Biochemist: The target is a WGR domain-containing protein from Gammaproteobacteria, possibly just one domain of it.

Its sequence is: MIVRWENEHDYYLAHLHQDMFGDWVLTRVWGQIGTQFGGIKHTLVSSLDEASILLDDIRHIQESRGMHKVLEADALESLPEPVRAQLQRELPF

The starting binder is a nanobody: QVQLQESGGGLVQAGGSLRLSCTTSGFDSNIIALSWFRQAPGEEREFVGRILINSGYTRYADSVKGRFTISRDNAKNTFYLQMNSLKTEDTAVYYCAADILGRVPDYWGQGTQVTVSS

Predicted structure:
Amino acid sequence: MIVRWENEHDYYLAHLHQDMFGDWVLTRVWGQIGTQFGGIKHTLVSSLDEASILLDDIRHIQESRGMHKVLEADALESLPEPVRAQLQRELPF
Amino acid sequence: QVQLQESGGGLVQAGGSLRLSCTTSGFDSNIIALSWFRQAPGEEREFVGRILINSGYTRYADSVKGRFTISRDNAKNTFYLQMNSLKTEDTAVYYCAADILGRVPDYWGQGTQVTVSS
């Protein structure tokens, strides 16, 4: 699961994935569009149910900030190559 | 600036109850989750539980499930850890930590000591 929100100046991206141990990790990346200013945070999530609820909470906050969803996919690998390449250039890992 | 301060720790007999408080100052409306952790001497910090702020969803470590409850007093920006049926292995310094949207690292309190005697 990968979701990206934007407004005119800022982006926020959430990526739910499994690490090499099979643990669920929510990776969050944010910043100003077109700059390198921003941050990244990784959170171990105890279940997919917790992950879904956390993502819903993040969506609610993003909407209250005037952010709109510009992308949503089941996995990073399922995105069209131009979109995936763009997102990977913004990800510091 | 967001600050977290735990209170309510102390000495309690096994089987007893204790309620910890985590008071936030400079509270940011972008707080996503508040977690409780604990650390006994010579051990790694252990997850205790988490409340997701918007939904109120709670999650607990298996070692405390059914005995500990996290709640929030919205009017006072205070979060609670109600600890029931305490055991000697619950003895630790308890910390609260806030996950704030767009901030790294999480904000942590300085901790409060809980000691459970037999």

What does the site look like?

Structural biologist: It spans strands carrying Y12, R28, W30 and K41, a loop from V45 to S47, and a helical stretch from D49 to Q62. Numbering is sequential along each chain, with no antibody scheme. All structures and binding effects here are computed, not measured.

Biochemist: What happens with the binder swaps I32W+L101N?

Structural biologist: I32 is in CDR1 and L101 in CDR3, two of the binding loops. Their contacts are unknown because the starting design has no reliable placement on the target. The variant is a poorer predicted binder. Its placement is also uncertain, so contacts cannot explain the result.

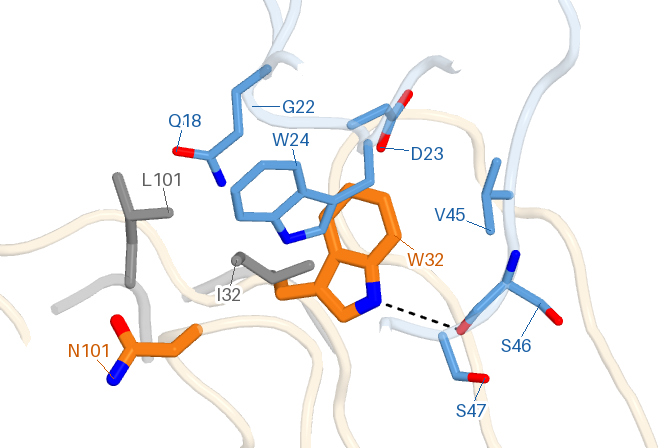
I32W+L101N, with the old binder laid onto the new pose, old side chains in gray, new ones in orange, and target residues including W24 and S46 in blue. Throughout, dashed lines are the polar contacts of just the one model drawn; the text goes by what most predictions agree on, which may be fewer bonds.

Biochemist: What about D99N+V104A?

Structural biologist: Both positions are in CDR3, with no partners yet assignable. The predicted effect is negative. The swaps remove a charge and trim a hydrophobic side chain, but without a dependable pose I cannot say which matters.

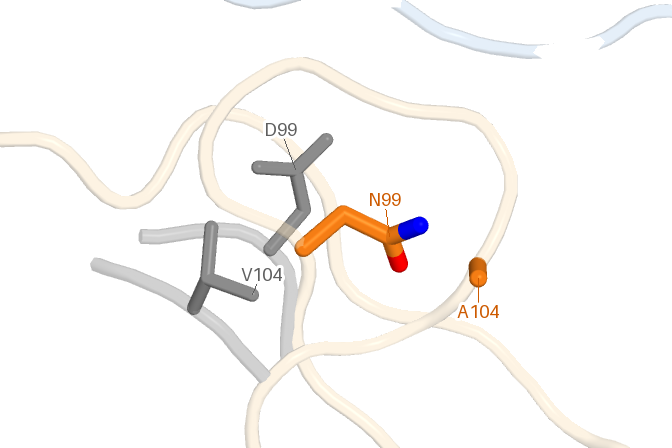
D99N+V104A, with the old binder laid onto the new pose and no target residue near enough to draw.

Biochemist: And N54Q+D99S?

Structural biologist: This lengthens an amide in CDR2 and replaces the CDR3 acid with a small hydroxyl side chain, again from unknown contacts. It is a poorer predicted binder than the start, and no trustworthy interface emerges to show why.

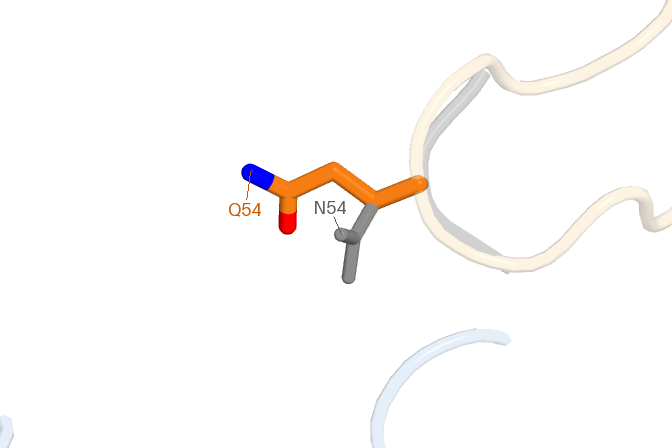
N54Q, with the old binder overlaid on the new pose and no target residue within drawing range.

Biochemist: How does L52K fare?

Structural biologist: A CDR2 leucine with undetermined partners becomes a flexible, positively charged lysine. The predicted effect is negative, and the binding mode remains unresolved.

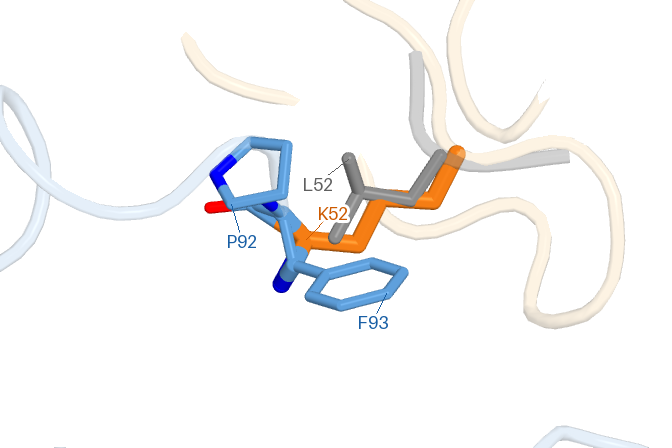
L52K near target P92 and F93, with the old binder laid onto the new pose.

Biochemist: What does S55R+I100K do?

Structural biologist: It adds positive charges to CDR2 and CDR3, at positions whose contacts are likewise unknown. The result is a poorer predicted binder, too uncertainly placed to interpret. The start remains the best design so far.

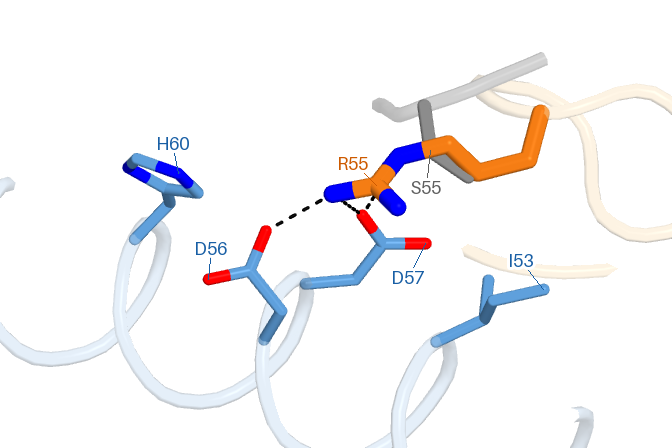
S55R with target I53, D56, D57 and H60.

Biochemist: And L101I?

Structural biologist: This CDR3 leucine, with no established partners, becomes its isomer. The variant is a far better predicted binder and becomes the best design so far. It now has a well-defined pose, with binder I101 nestled against target Y12, I58 and I61. Isoleucine branches closer to the backbone, and that shape may suit this hydrophobic patch between strand and helix. The earlier polar asparagine would plausibly suit it poorly, although it came with another swap.

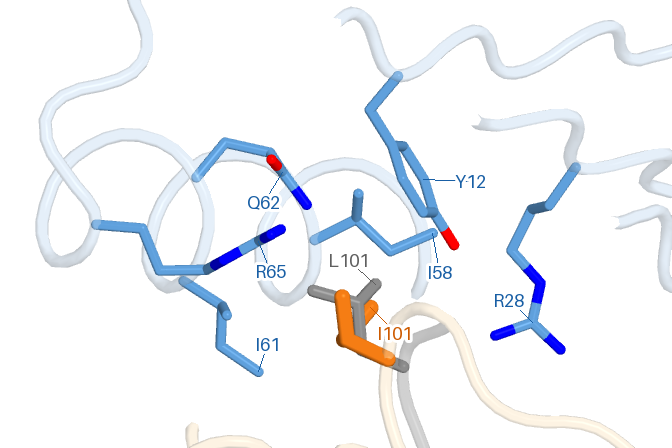
L101I with target Y12, R28, I58, I61, Q62 and R65.

Biochemist: With I101 in place, what does R103M do?

Structural biologist: R103, in CDR3, makes a backbone hydrogen bond to target K41. The predicted effect is strongly negative, and the swap is dropped. The pose becomes unreliable again. Methionine could make the same backbone bond, so that contact does not explain the loss; arginine's charge or its influence on loop shape may matter.

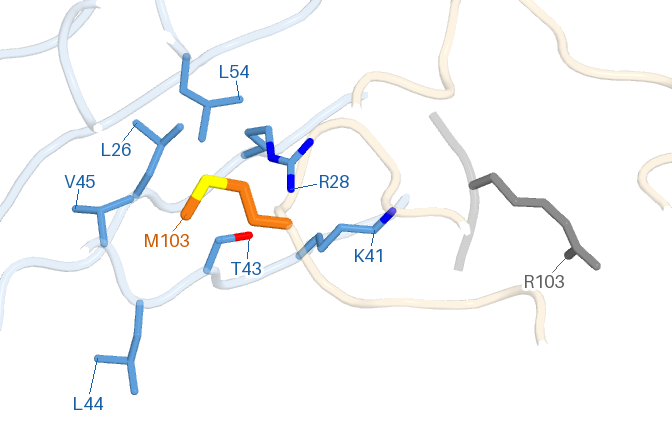
R103M laid onto the earlier design's pose, with target residues including R28, K41 and T43.

Biochemist: What about N54R+V104S?

Structural biologist: Binder N54 contacts and hydrogen bonds to target D57, while V104 rests against target W30 and K41. This is a better predicted binder, and both swaps carry forward. R54 lies against D57 and reaches target H60, forming a hydrogen bond there. S104 keeps the W30 contact and hydrogen bonds to the target's I40 backbone. Binder R50 also gains a bond to the target's L44 backbone. These polar contacts probably help, but neither swap can be credited alone.

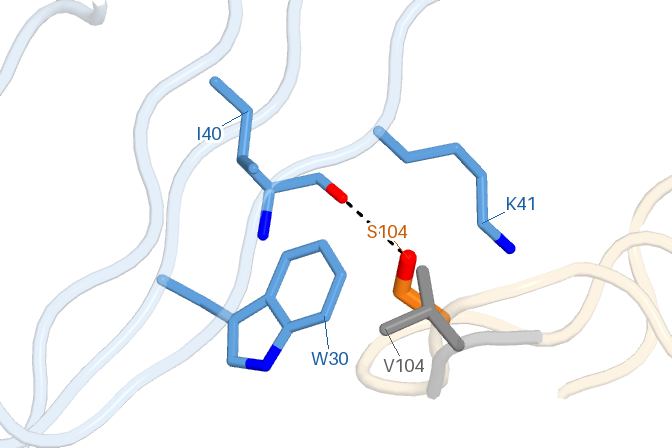
V104S with target W30, I40 and K41.

Biochemist: How does D106E compare?

Structural biologist: D106, in CDR3, forms a salt bridge with target K41. Lengthening it gives a poorer predicted binder, so aspartate stays. E106 only grazes K41, and binder R50 loses its bond to target L44. Since the charge is unchanged, the salt bridge seems to depend on the shorter side chain's geometry.

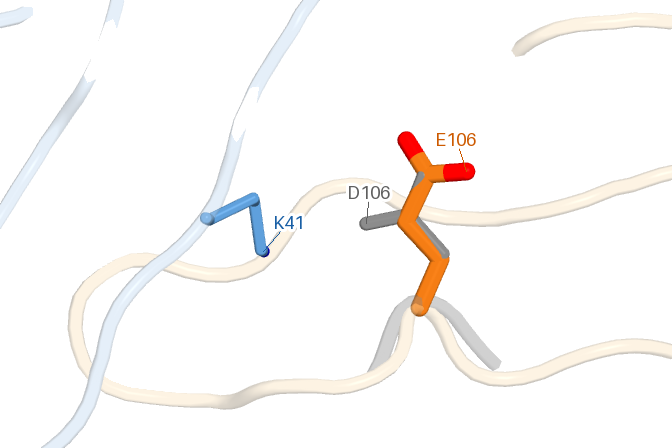
D106E with target K41.

Biochemist: And R59G+I100H?

Structural biologist: R59, in CDR2, hydrogen bonds to target S46 and forms a salt bridge with target E50. Binder I100 makes a backbone hydrogen bond to target K41. The predicted effect is strongly positive, making this the best design so far.

H100 keeps that backbone bond, while G59 scarcely reaches S46 or E50. Around it, binder F47 now meets target S46, binder L52 meets target E50, and binder Y57 hydrogen bonds to target S47, though binder I32 loses target I58. Removing the long arginine may let its neighbours settle closer, outweighing its own bonds, but histidine could contribute too.

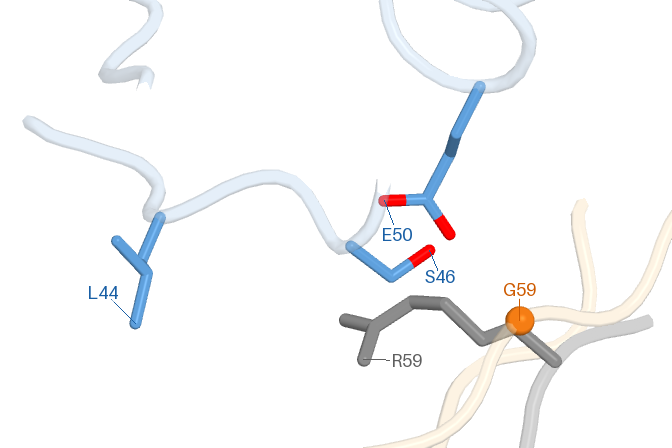
R59G with target L44, S46 and E50.

Biochemist: What comes of L52F+G102A?

Structural biologist: Binder L52 sits against target E50, I53 and L54, and G102 in CDR3 makes a backbone hydrogen bond to target W30. Predicted binding is about the same, and neither swap is kept. F52 touches the same residues, and A102 trades the hydrogen bond for packing against W30. Binder F47 loses its S46 contact and Y57 its S47 bond, so added packing may merely offset losses.

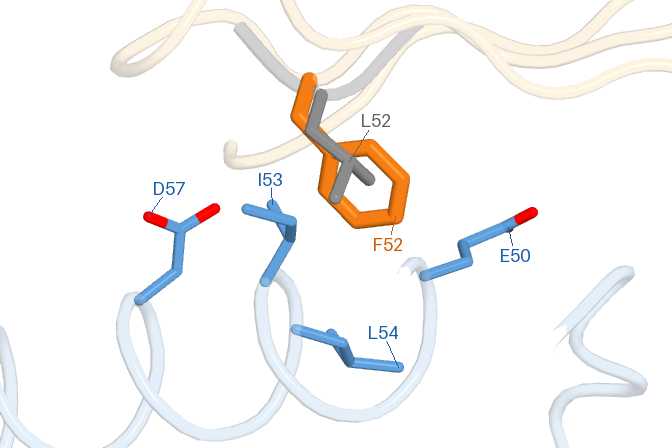
L52F with target E50, I53, L54 and D57.

Biochemist: What about R54T+G59Y?

Structural biologist: Binder R54 lies along target D57 and H60, and G59 just brushes target S46 and E50. The variant is a poorer predicted binder. The short T54 hardly reaches D57. Y59 contacts S46 and E50, but the contacts that binder F47, L52 and Y57 had gained disappear. Lost reach at 54, crowding at 59, or both could be responsible.

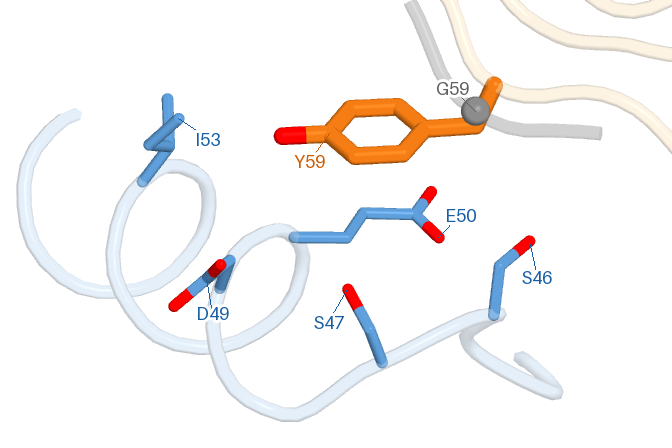
G59Y with target S46, S47, D49, E50 and I53.

Biochemist: And N30Q+G59Y?

Structural biologist: N30, in CDR1, only skims target I61, as G59 does target S46 and E50. Here the predicted effect is strongly negative. Q30 makes marginal contact with target I61 and R65, and Y59 leans on S46. Binder I32 gains I61, but binder F47, R50 and L52 lose their respective links to target S46, L44 and E50. Both tyrosine variants disturb F47 and L52, which suggests that bulk at 59 interferes, although G59Y never appears alone.

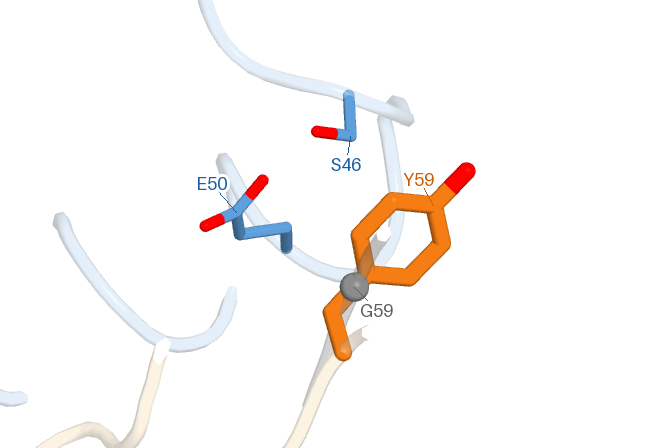
G59Y with target S46 and E50.

Biochemist: What does G102L do by itself?

Structural biologist: It replaces the glycine whose backbone bonds to target W30. The predicted effect is roughly neutral, so glycine stays. L102 lacks that bond but packs against target Y12, W30 and R65. There appears to be room for a larger side chain, with little net benefit from filling it.

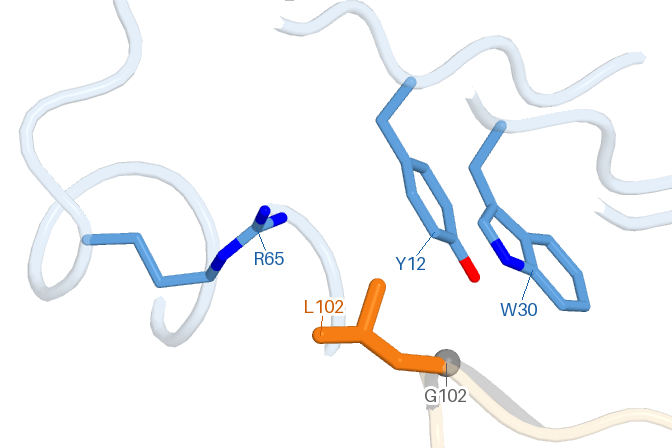
G102L with target Y12, W30 and R65.

Biochemist: And H100D+G102L?

Structural biologist: Binder H100 and G102 make backbone hydrogen bonds to target K41 and W30, respectively. Predicted binding is essentially unchanged, and the best design so far stands. Both bonds persist, and L102 again contacts target Y12, W30 and R65. Position 100 bonds through its backbone with isoleucine, histidine or aspartate, which may explain why this swap is tolerated, though not every residue need be.

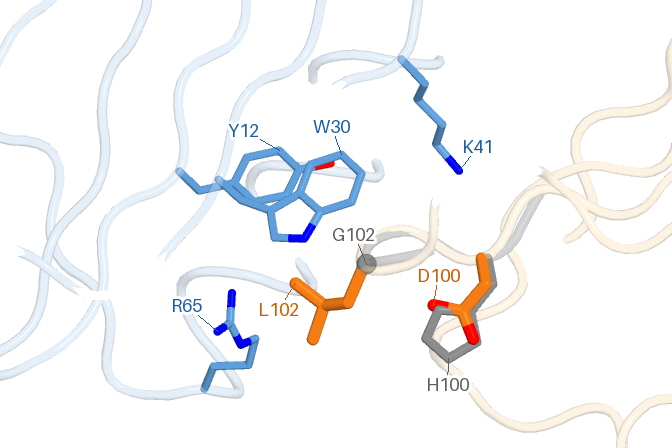
H100D+G102L with target Y12, W30, K41 and R65.

Biochemist: How does I32L+R54Y fare?

Structural biologist: Binder I32 touches target L54, and binder R54 touches target D57 and H60. The pair makes a poorer predicted binder. L32 keeps its partner and adds target D57 and I58, while Y54 retains D57 and H60, so the contacts offer no clear explanation. Losing a positive charge beside the acidic D57 is one possibility, also consistent with the threonine variant.

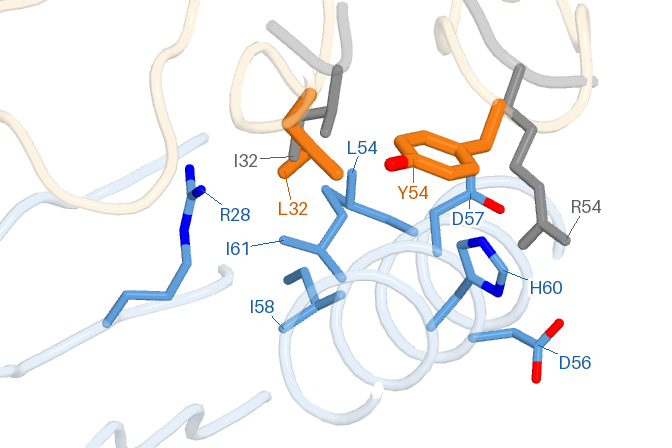
I32L+R54Y with target residues including L54, D57, I58 and H60.

Biochemist: Which design is best overall?

Structural biologist: The one carrying N54R+R59G+I100H+L101I+V104S. It is a far better predicted binder than the start, with a confidently modelled interface.

Its sequence is: QVQLQESGGGLVQAGGSLRLSCTTSGFDSNIIALSWFRQAPGEEREFVGRILIRSGYTGYADSVKGRFTISRDNAKNTFYLQMNSLKTEDTAVYYCAADHIGRSPDYWGQGTQVTVSS

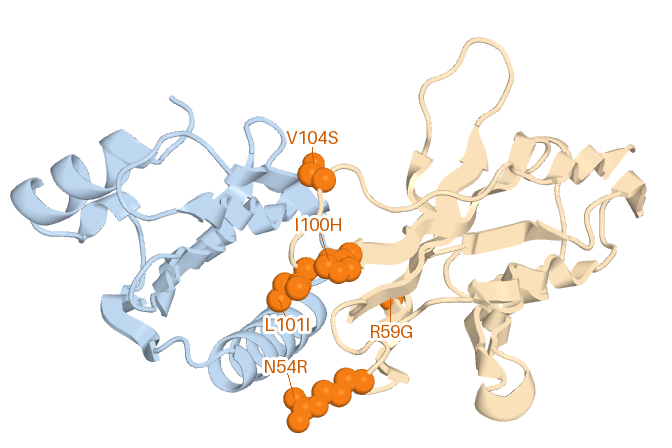
The whole final complex, with the target pale blue, the binder pale orange, and side chains that differ from the start as orange spheres.

Biochemist: So what does this target want from a binder?

Structural biologist: The predictions favor isoleucine at binder position 101, against target Y12, I58 and I61; this is the one gain traced to a single swap. Around it, binder H100, G102 and R103 make backbone hydrogen bonds to target K41 or W30, and the small, polar S104 bonds to the target's I40 backbone. Short acids complement the basic strands: binder D99 pairs with target R28 and K41, and binder D106 with K41.

Along the target's helix and loop, the favored design has hydrophobic binder residues at 32, 47 and 52, a tyrosine at 57 bonding to target S47, and arginines at 50 and 54 beside target E50 and D57. Glycine at 59 appears to leave its neighbours room.

The predictions argue against methionine at 103, glutamate at 106 and, less certainly because those swaps came paired, bulk at 59 or giving up arginine at 54. Enlarging 102 adds contacts without improving predicted binding, so each side chain is best judged by what happens to its neighbours as well as by what it touches.